# Side-chain requirements for a nanobody against a DUF3757 protein

A surface that mixes exposed hydrophobic groups with carboxylates poses a double problem: a binder must cover the former without leaving the latter buried and unpaired. The site considered here, on a DUF3757 domain-containing protein from Gammaproteobacteria, is such a surface. All structures and binding effects described below are predicted by computation, not measured.

Target sequence: MNLKPAALLCCLLSPSAFGGETAKDFLGDFVIGAYQLIGKSPDSGSTYQGALQIYSENHQLKIKREIGGSVIFGEAAIEDAVHGEATVLRMRFQENSIAYESTCLVQSDLDNYARISCHLYQANKGSKTPGLEALFIDHSKI

Starting nanobody (VHH): QVQLQESGGGLVQPGGSLRLSCAASGTSSSNNNRGWYRQAPGKERELVASISRRGSTLYAESVEGRFTISRDNVKNTLYLQMNSLKPEDTAMYYCRDYYTGSWGQGTQVTVSS

Backbone model:
């Protein structure tokens, strides 16, 4: 049993061990909520609107998308991008057997909590013209 | 709409302490994500500390270990306990309600010998 890397981490984490959480844990908590969603499909550019919930289940972020009466569940995570130079929210779901991924701004300006901006694309191949999604906190669902 | 009122700023010697308060009123939920920012003359406003609705916290590296963000949801008030103050902490301090995007008017903190 080689579970003693914590001794090295304890030296590095002593200010954080008593009250703080990692930046990724904080951002995961920060983005939880109900949102109105406005989107523009990748490639086609077709516009749509609906709702998105971001929630935590068993310490994992999950999403529920409701667009035009359709409900799609997916997953989300706070991830590194640009070789660790940025932190983003990624969301992943499938629709009609096509895997989609979105990459969203969350770190550099926490005042975007009321509005989260995302690029949406097909996960396996990408998209020549990425879609856009904007999420606005849903004040009616407090 | 929410109105935010900061207080508790002032003049203090290096090594001293201050506690800032930010009282919120209006229709905003008392359990929203909130934060403290500061702006020194000639500099851009920067994040100091944030607290999520679930209670997790984030601190700027320059203040971690010295400052503590907290809140009282009954009073709908956000706090910033500032210890071991340095001249570099001199700034106008602003409270933010992330749910509405609202800012307070700010409270001045001046750390000088």
């Amino acid at each position: 049993m080689n579970l003693k890397p914590a001794a090295l981490l304890c030296c590095l984490l002593s200010p954080s061990a008593f009250g703080g959480e990692t930046a990724k844990d904080f951002l995961g908590d920060f983005v939880i909520g109900a949102y109105q969603l406005i989107g523009k499909s990748p490639d086609s550019g077709s516009t749509y609107q609906g709702a998105l919930q971001i929630y935590s289940e068993n310490h994992q972020l999950k999403i529920k998308r409701e667009i035009g009466g359709s409900v799609i569940f997916g997953e989300a995570a706070i991830e590194d991008a640009v070789h660790g130079e940025a932190t983003v929210l990624r969301m992943r779901f499938q629709e009609n057997s096509i895997a989609y991924e979105s990459t969203c701004l969350v770190q550099s300006d926490l005042d975007n909590y009321a509005r989260i901006s995302c690029h949406l694309y097909q996960a396996n191949k990408g998209s020549k013209t990425p879609g856009l999604e904007a999420l606005f906190i849903d004040h009616s669902k407090i | 709409q929410v109105q935010l009122q900061e207080s508790g700023g002032g003049l203090v010697q290096p090594g001293g302490s201050l506690r800032l308060s930010c009282a919120a009123s209006g229709t905003s939920s008392s359990n929203n994500n909130r934060g403290w920012y500061r702006q020194a003359p000639g500099k851009e406003r920067e994040l100091v500390a944030s607290i999520s609705r679930r209670g997790s916290t984030l601190y700027a590296e320059s203040v971690e270990g010295r400052f503590t963000i907290s809140r009282d949801n009954v009073k709908n008030t956000l706090y910033l306990q500032m210890n071991s103050l340095k001249p570099e902490d001199t700034a106008m301090y602003y409270c933010r309600d992330y749910y509405t995007g609202s800012w307070g008017q700010g409270t001045q903190v001046t750390v000088s010998s």

Numbering runs sequentially along each chain, not by an antibody scheme. Initially, the binder's CDR2 and Asn33 of CDR1 face a helical patch bearing target Phe26, Asp29 and Phe30. CDR3 extends from Phe30 toward the target loops around Asp111 and His139. Each trial modifies the incumbent, the best design so far, and all replacements are in the binder.

## Trial 1

With Asn33Phe/Arg96Tyr, the modelled interface deteriorates sharply, and no reliable pose emerges. In the incumbent, Asn33 touches target Phe30 and hydrogen-bonds to its backbone, while Arg96 in CDR3 forms a salt bridge with target Asp111. Phenylalanine cannot supply that side-chain bond and tyrosine lacks the charge, so either loss could be responsible.

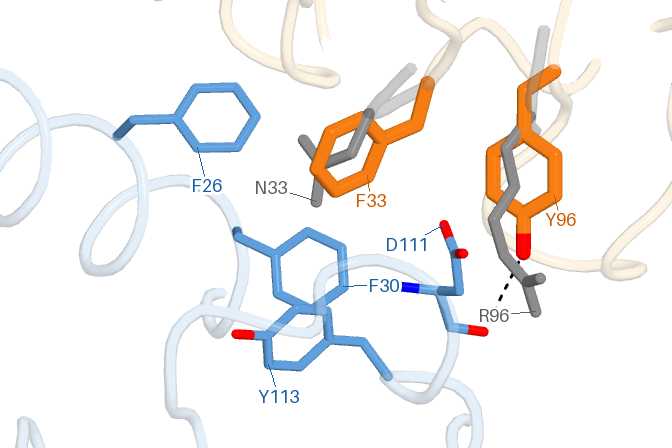
Asn33Phe/Arg96Tyr near target Phe30 and Asp111, with old side chains gray, new ones orange and target residues blue. Only one of the repeated predictions is pictured each time, with dashes for its possible hydrogen bonds; the discussion ignores those that don't recur across predictions.

## Trial 2

Arg53Phe/Ser56Asp, both in CDR2, is strongly disfavored by the calculation. Arg53 only grazes target Ile32 and Tyr113, whereas Ser56 lies against target Phe26 and hydrogen-bonds to Asp29. Putting one carboxylate beside another is a plausible cause, although the variant has no dependable pose to confirm it.

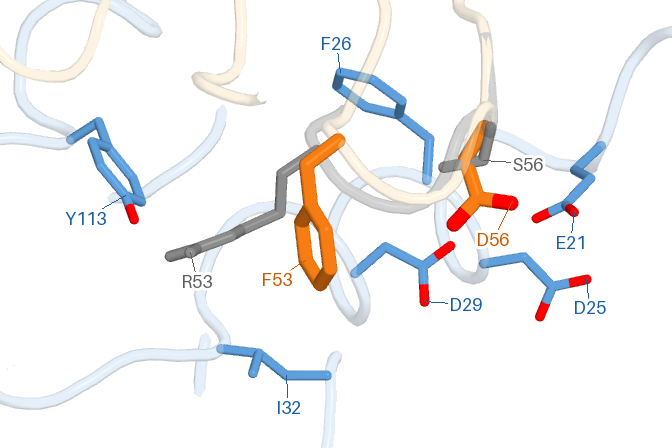
Arg53Phe/Ser56Asp laid onto the earlier design's pose, near target Phe26, Asp29, Ile32 and Tyr113.

## Trial 3

The calculation disfavors Leu58Ala/Tyr98Phe. Leu58 in CDR2 covers target Ala23 and Phe26, and Tyr98 in CDR3 meets target Phe30, Leu110, Asp111 and Tyr113. The replacements remove nonpolar bulk from one and a hydroxyl from the other. Their effects cannot be separated, and the variant's placement is uncertain.

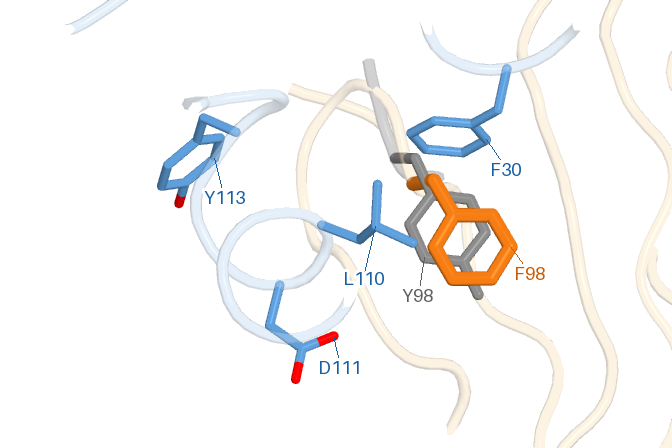
Tyr98Phe beside target Phe30, Leu110, Asp111 and Tyr113.

## Trial 4

With Arg53Asn, the modelled interface improves, and this variant becomes the incumbent. Slight contact with target Ile32 and Tyr113 gives way to equally slight contact with Asp29, while binder Tyr98 loses its packing against Tyr113. These contacts do not explain the gain, though they suggest the long cationic side chain is dispensable.

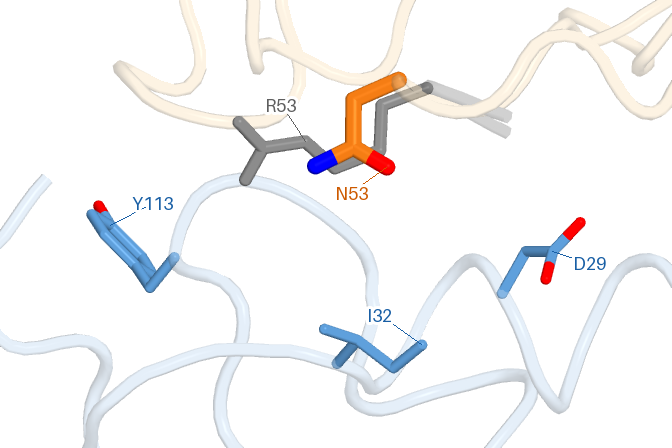
Arg53Asn near target Asp29, Ile32 and Tyr113.

## Trial 5

Arg96Pro/Tyr99Asp makes the modelled interface deteriorate severely, leaving no trustworthy pose. Proline cannot keep the salt bridge to target Asp111 and may distort CDR3. Aspartate puts a charge where Tyr99 rested against target Ile137 and Ile142, nonpolar side chains that would poorly compensate for its desolvation.

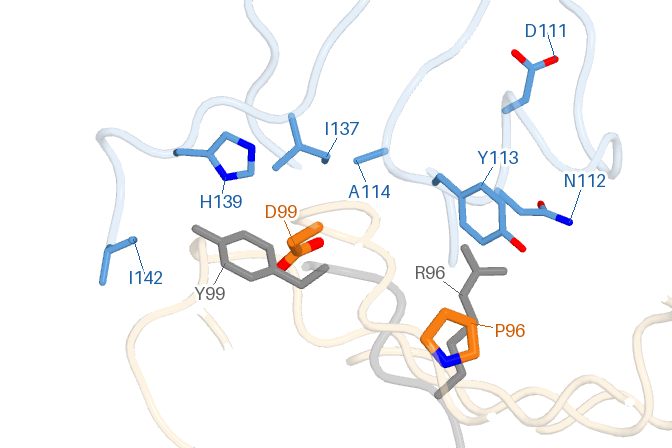
Arg96Pro/Tyr99Asp near target Asp111, Ile137, His139 and Ile142.

## Trial 6

Ser50Glu/Tyr98Phe is heavily disfavored by the calculation, which cannot place it with confidence. Ser50 in CDR2 sits against target Phe26, where a longer, charged side chain may fit badly. Tyr98, which contacts target Phe30, again loses its hydroxyl, but again not in isolation.

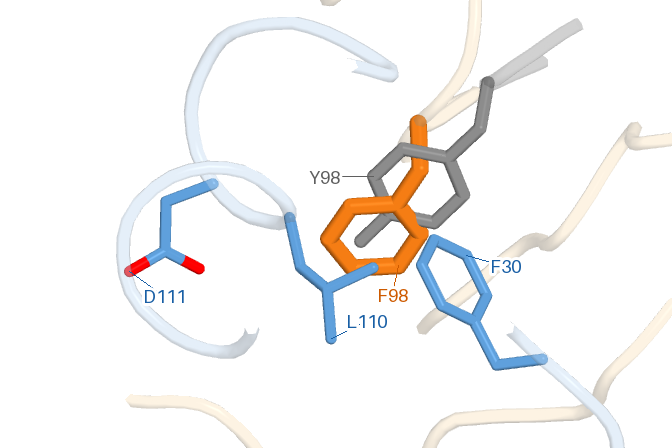
Tyr98Phe near target Phe30, Leu110 and Asp111.

## Trial 7

Under Ser56Arg/Tyr98Arg, the modelled interface deteriorates markedly and the pose is unresolved. Arginines replace both a compact hydrogen-bond partner of target Asp29 and an aromatic partner of Phe30. Added positive charge is thus not enough at this acidic site, perhaps because these positions depend on shape.

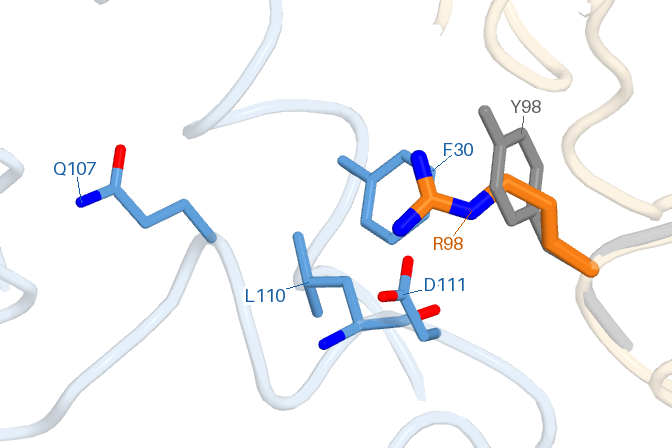
Tyr98Arg laid onto the earlier design's pose, near target Phe30, Leu110 and Asp111.

## Trial 8

Ser52Thr/Tyr99Phe is favored by the calculation, and both replacements are carried forward. In CDR2, Thr52 keeps serine's contacts with target Phe26 and Asp29, reaches Phe30 and hydrogen-bonds to Asp29. Phe99 retains target Ile137 and Ile142 and adds His139. Binder Arg54 also gains a bond to the Asp29 backbone, and Ser56 packs against that residue. Threonine's methyl and hydroxyl seem suited to this mixed patch, but neither replacement can be credited alone.

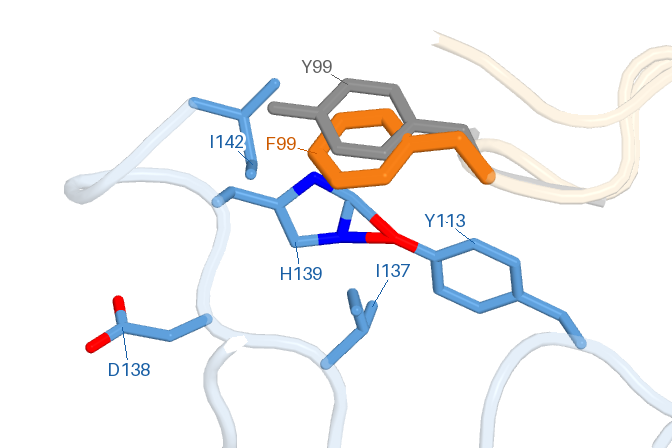
Tyr99Phe beside target Ile137, His139 and Ile142.

## Trial 9

The calculation strongly disfavors Ser56Pro/Arg96Gly and yields no credible pose. In the incumbent, Ser56 hydrogen-bonds to target Asp29 and Arg96 to the backbone of Asp111. Neither new residue has a side-chain donor, and both may disturb the local backbone.

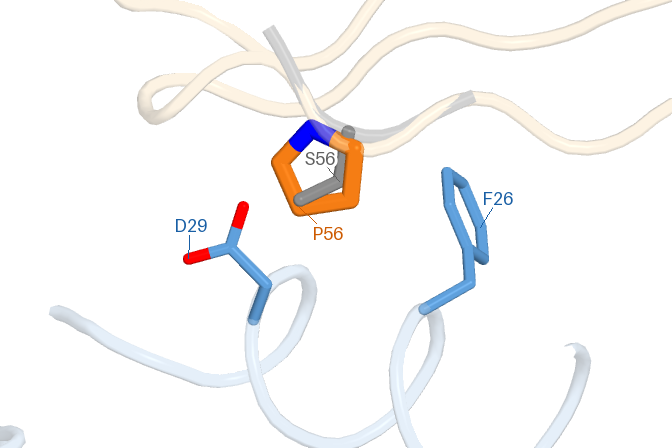
Ser56Pro laid onto the earlier design's pose, near target Phe26 and Asp29.

## Trial 10

Ser29Thr/Thr100Ala leaves the modelled interface about as favorable as before, and the incumbent stands. In CDR1, binder position 29 loses a faint contact with target Ile142. In CDR3, Ala100 brushes target His139, whereas threonine had no consistent partner. The pose shifts, but such peripheral exchanges apparently matter little.

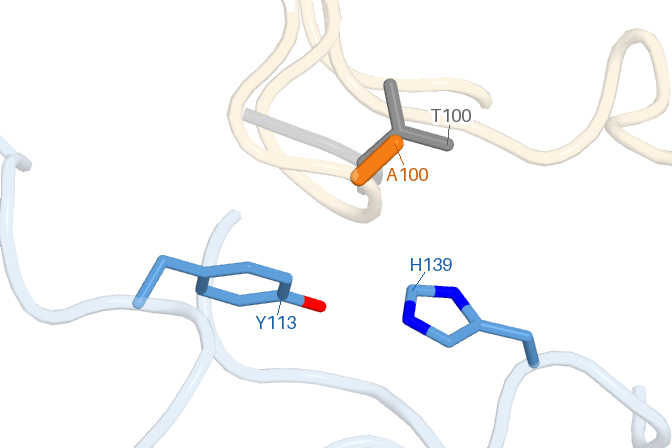
Thr100Ala near target Tyr113 and His139.

## Trial 11

The modelled interface improves with Asn32Phe/Thr100Tyr, which becomes the incumbent. Neither original residue has a steady target contact. Now Phe32 in CDR1 grazes target Ile142, and Tyr100 lies against His139. Binder Phe99 gives up Ile142 but gains a backbone hydrogen bond to His139. The rings plausibly extend the interface at its edge, though their individual contributions are unknown.

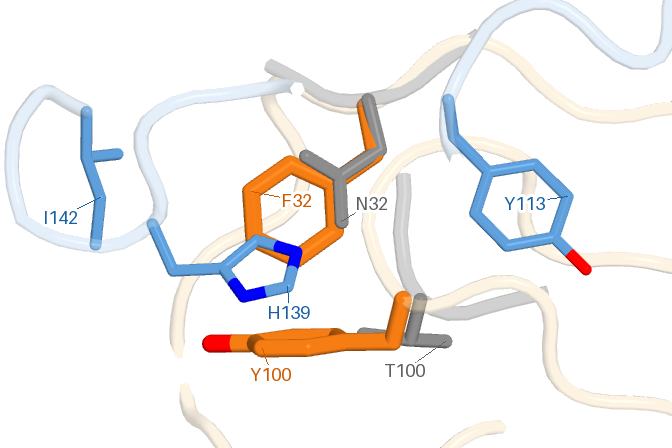
Asn32Phe/Thr100Tyr near target Tyr113, His139 and Ile142.

## Trial 12

Asn33Leu/Tyr98Gln is strongly disfavored by the calculation, with no settled pose. Leucine resembles asparagine in size but cannot reproduce its bond to the target Phe30 backbone. Glutamine, conversely, puts a polar amide where a ring covered target Phe30 and Leu110. Either mismatch could account for the result.

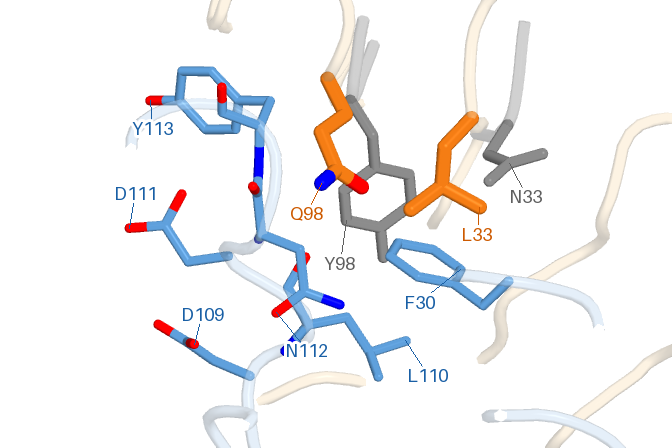
Asn33Leu/Tyr98Gln laid onto the earlier design's pose, near target Phe30, Leu110 and Asp111.

## Trial 13

With Thr52Pro/Gly101Glu, the modelled interface deteriorates greatly and the binder cannot be reliably located. Proline removes the hydroxyl that bonds to target Asp29 between Phe26 and Phe30. Glutamate adds bulk and charge at a CDR3 position that only skims target Tyr113, where glycine's flexibility may also matter.

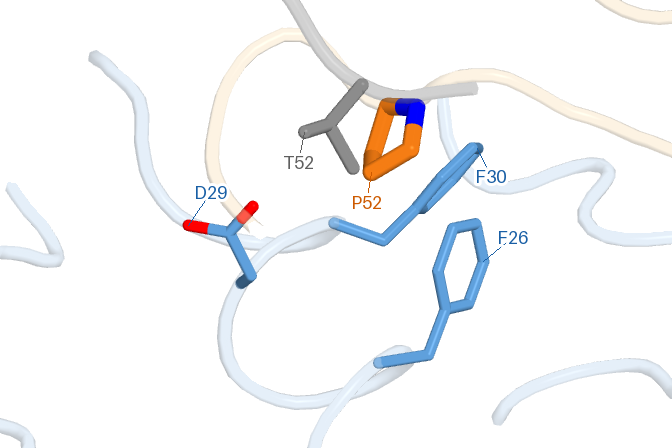
Thr52Pro laid onto the earlier design's pose, near target Phe26, Asp29 and Phe30.

## Trial 14

The calculation weighs heavily against Asn33Tyr/Leu58Tyr, again without a dependable pose. Asn33 bonds to the target Phe30 backbone, and Leu58 now nestles among target Phe18, Ala23 and Phe26. A tyrosine may be too large for either place.

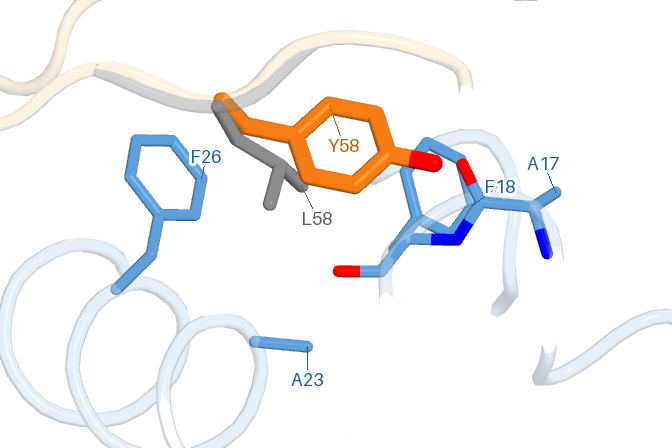
Leu58Tyr laid onto the earlier design's pose, near target Phe18, Ala23 and Phe26.

## Trial 15

Tyr98Leu causes the modelled interface to deteriorate sharply. Leucine still touches target Phe30 but trades Leu110 for Asp111, and the binder's framework Tyr37 loses its hydrogen bond to the target Asp109 backbone. This isolated replacement suggests that hydrophobicity is insufficient here. Tyrosine's reach, and possibly its hydroxyl, may help seat the binder against this loop.

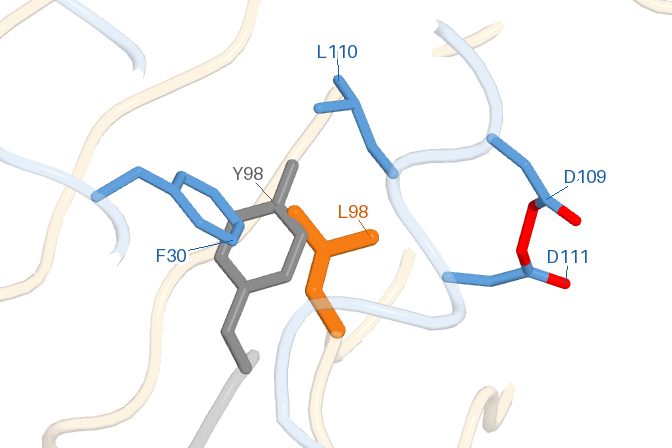
Tyr98Leu near target Phe30, Asp109, Leu110 and Asp111.

## What the target asks of a binder

The best design is that of Trial 11, carrying Asn32Phe/Ser52Thr/Arg53Asn/Tyr99Phe/Thr100Tyr. The calculation favors it greatly over the start and predicts its interface with confidence.

Final sequence: QVQLQESGGGLVQPGGSLRLSCAASGTSSSNFNRGWYRQAPGKERELVASITNRGSTLYAESVEGRFTISRDNVKNTLYLQMNSLKPEDTAMYYCRDYFYGSWGQGTQVTVSS

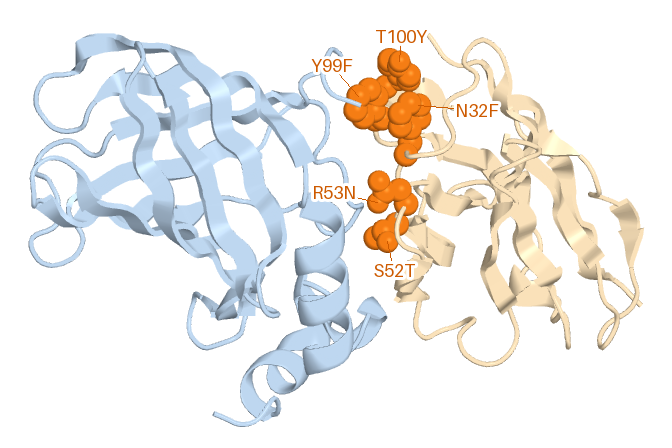
The whole final complex, with the target pale blue, the binder pale orange and side chains that differ from the start as orange spheres.

At the helical patch, the predictions favor compact polar binder residues: Asn33 for the target Phe30 backbone, Ser50 against Phe26, and Thr52 and Ser56 as hydroxyl partners for Asp29. Binder Arg54 adds a salt bridge to Asp29, and Leu58 supplies aliphatic cover for target Phe18, Ala23 and Phe26. Position 53 does better with asparagine than arginine.

At the loops, they favor binder Arg96, which pairs with target Asp111 and hydrogen-bonds to Tyr113, and Tyr98, which spans target Phe30 and Leu110. Framework Tyr37 and Leu47 support this region through target Asp109 and Leu110, respectively. Aromatic residues at binder positions 99 and 100 suit the edge formed by target Ile137 and His139.

The predictions disfavor designs that give up Asn33, Leu58, Arg96 or Tyr98, introduce carboxylates at the interface, or put proline at contacting positions. Of these warnings, only the one against Tyr98Leu rests on an isolated replacement; the rest are inferred from pairs.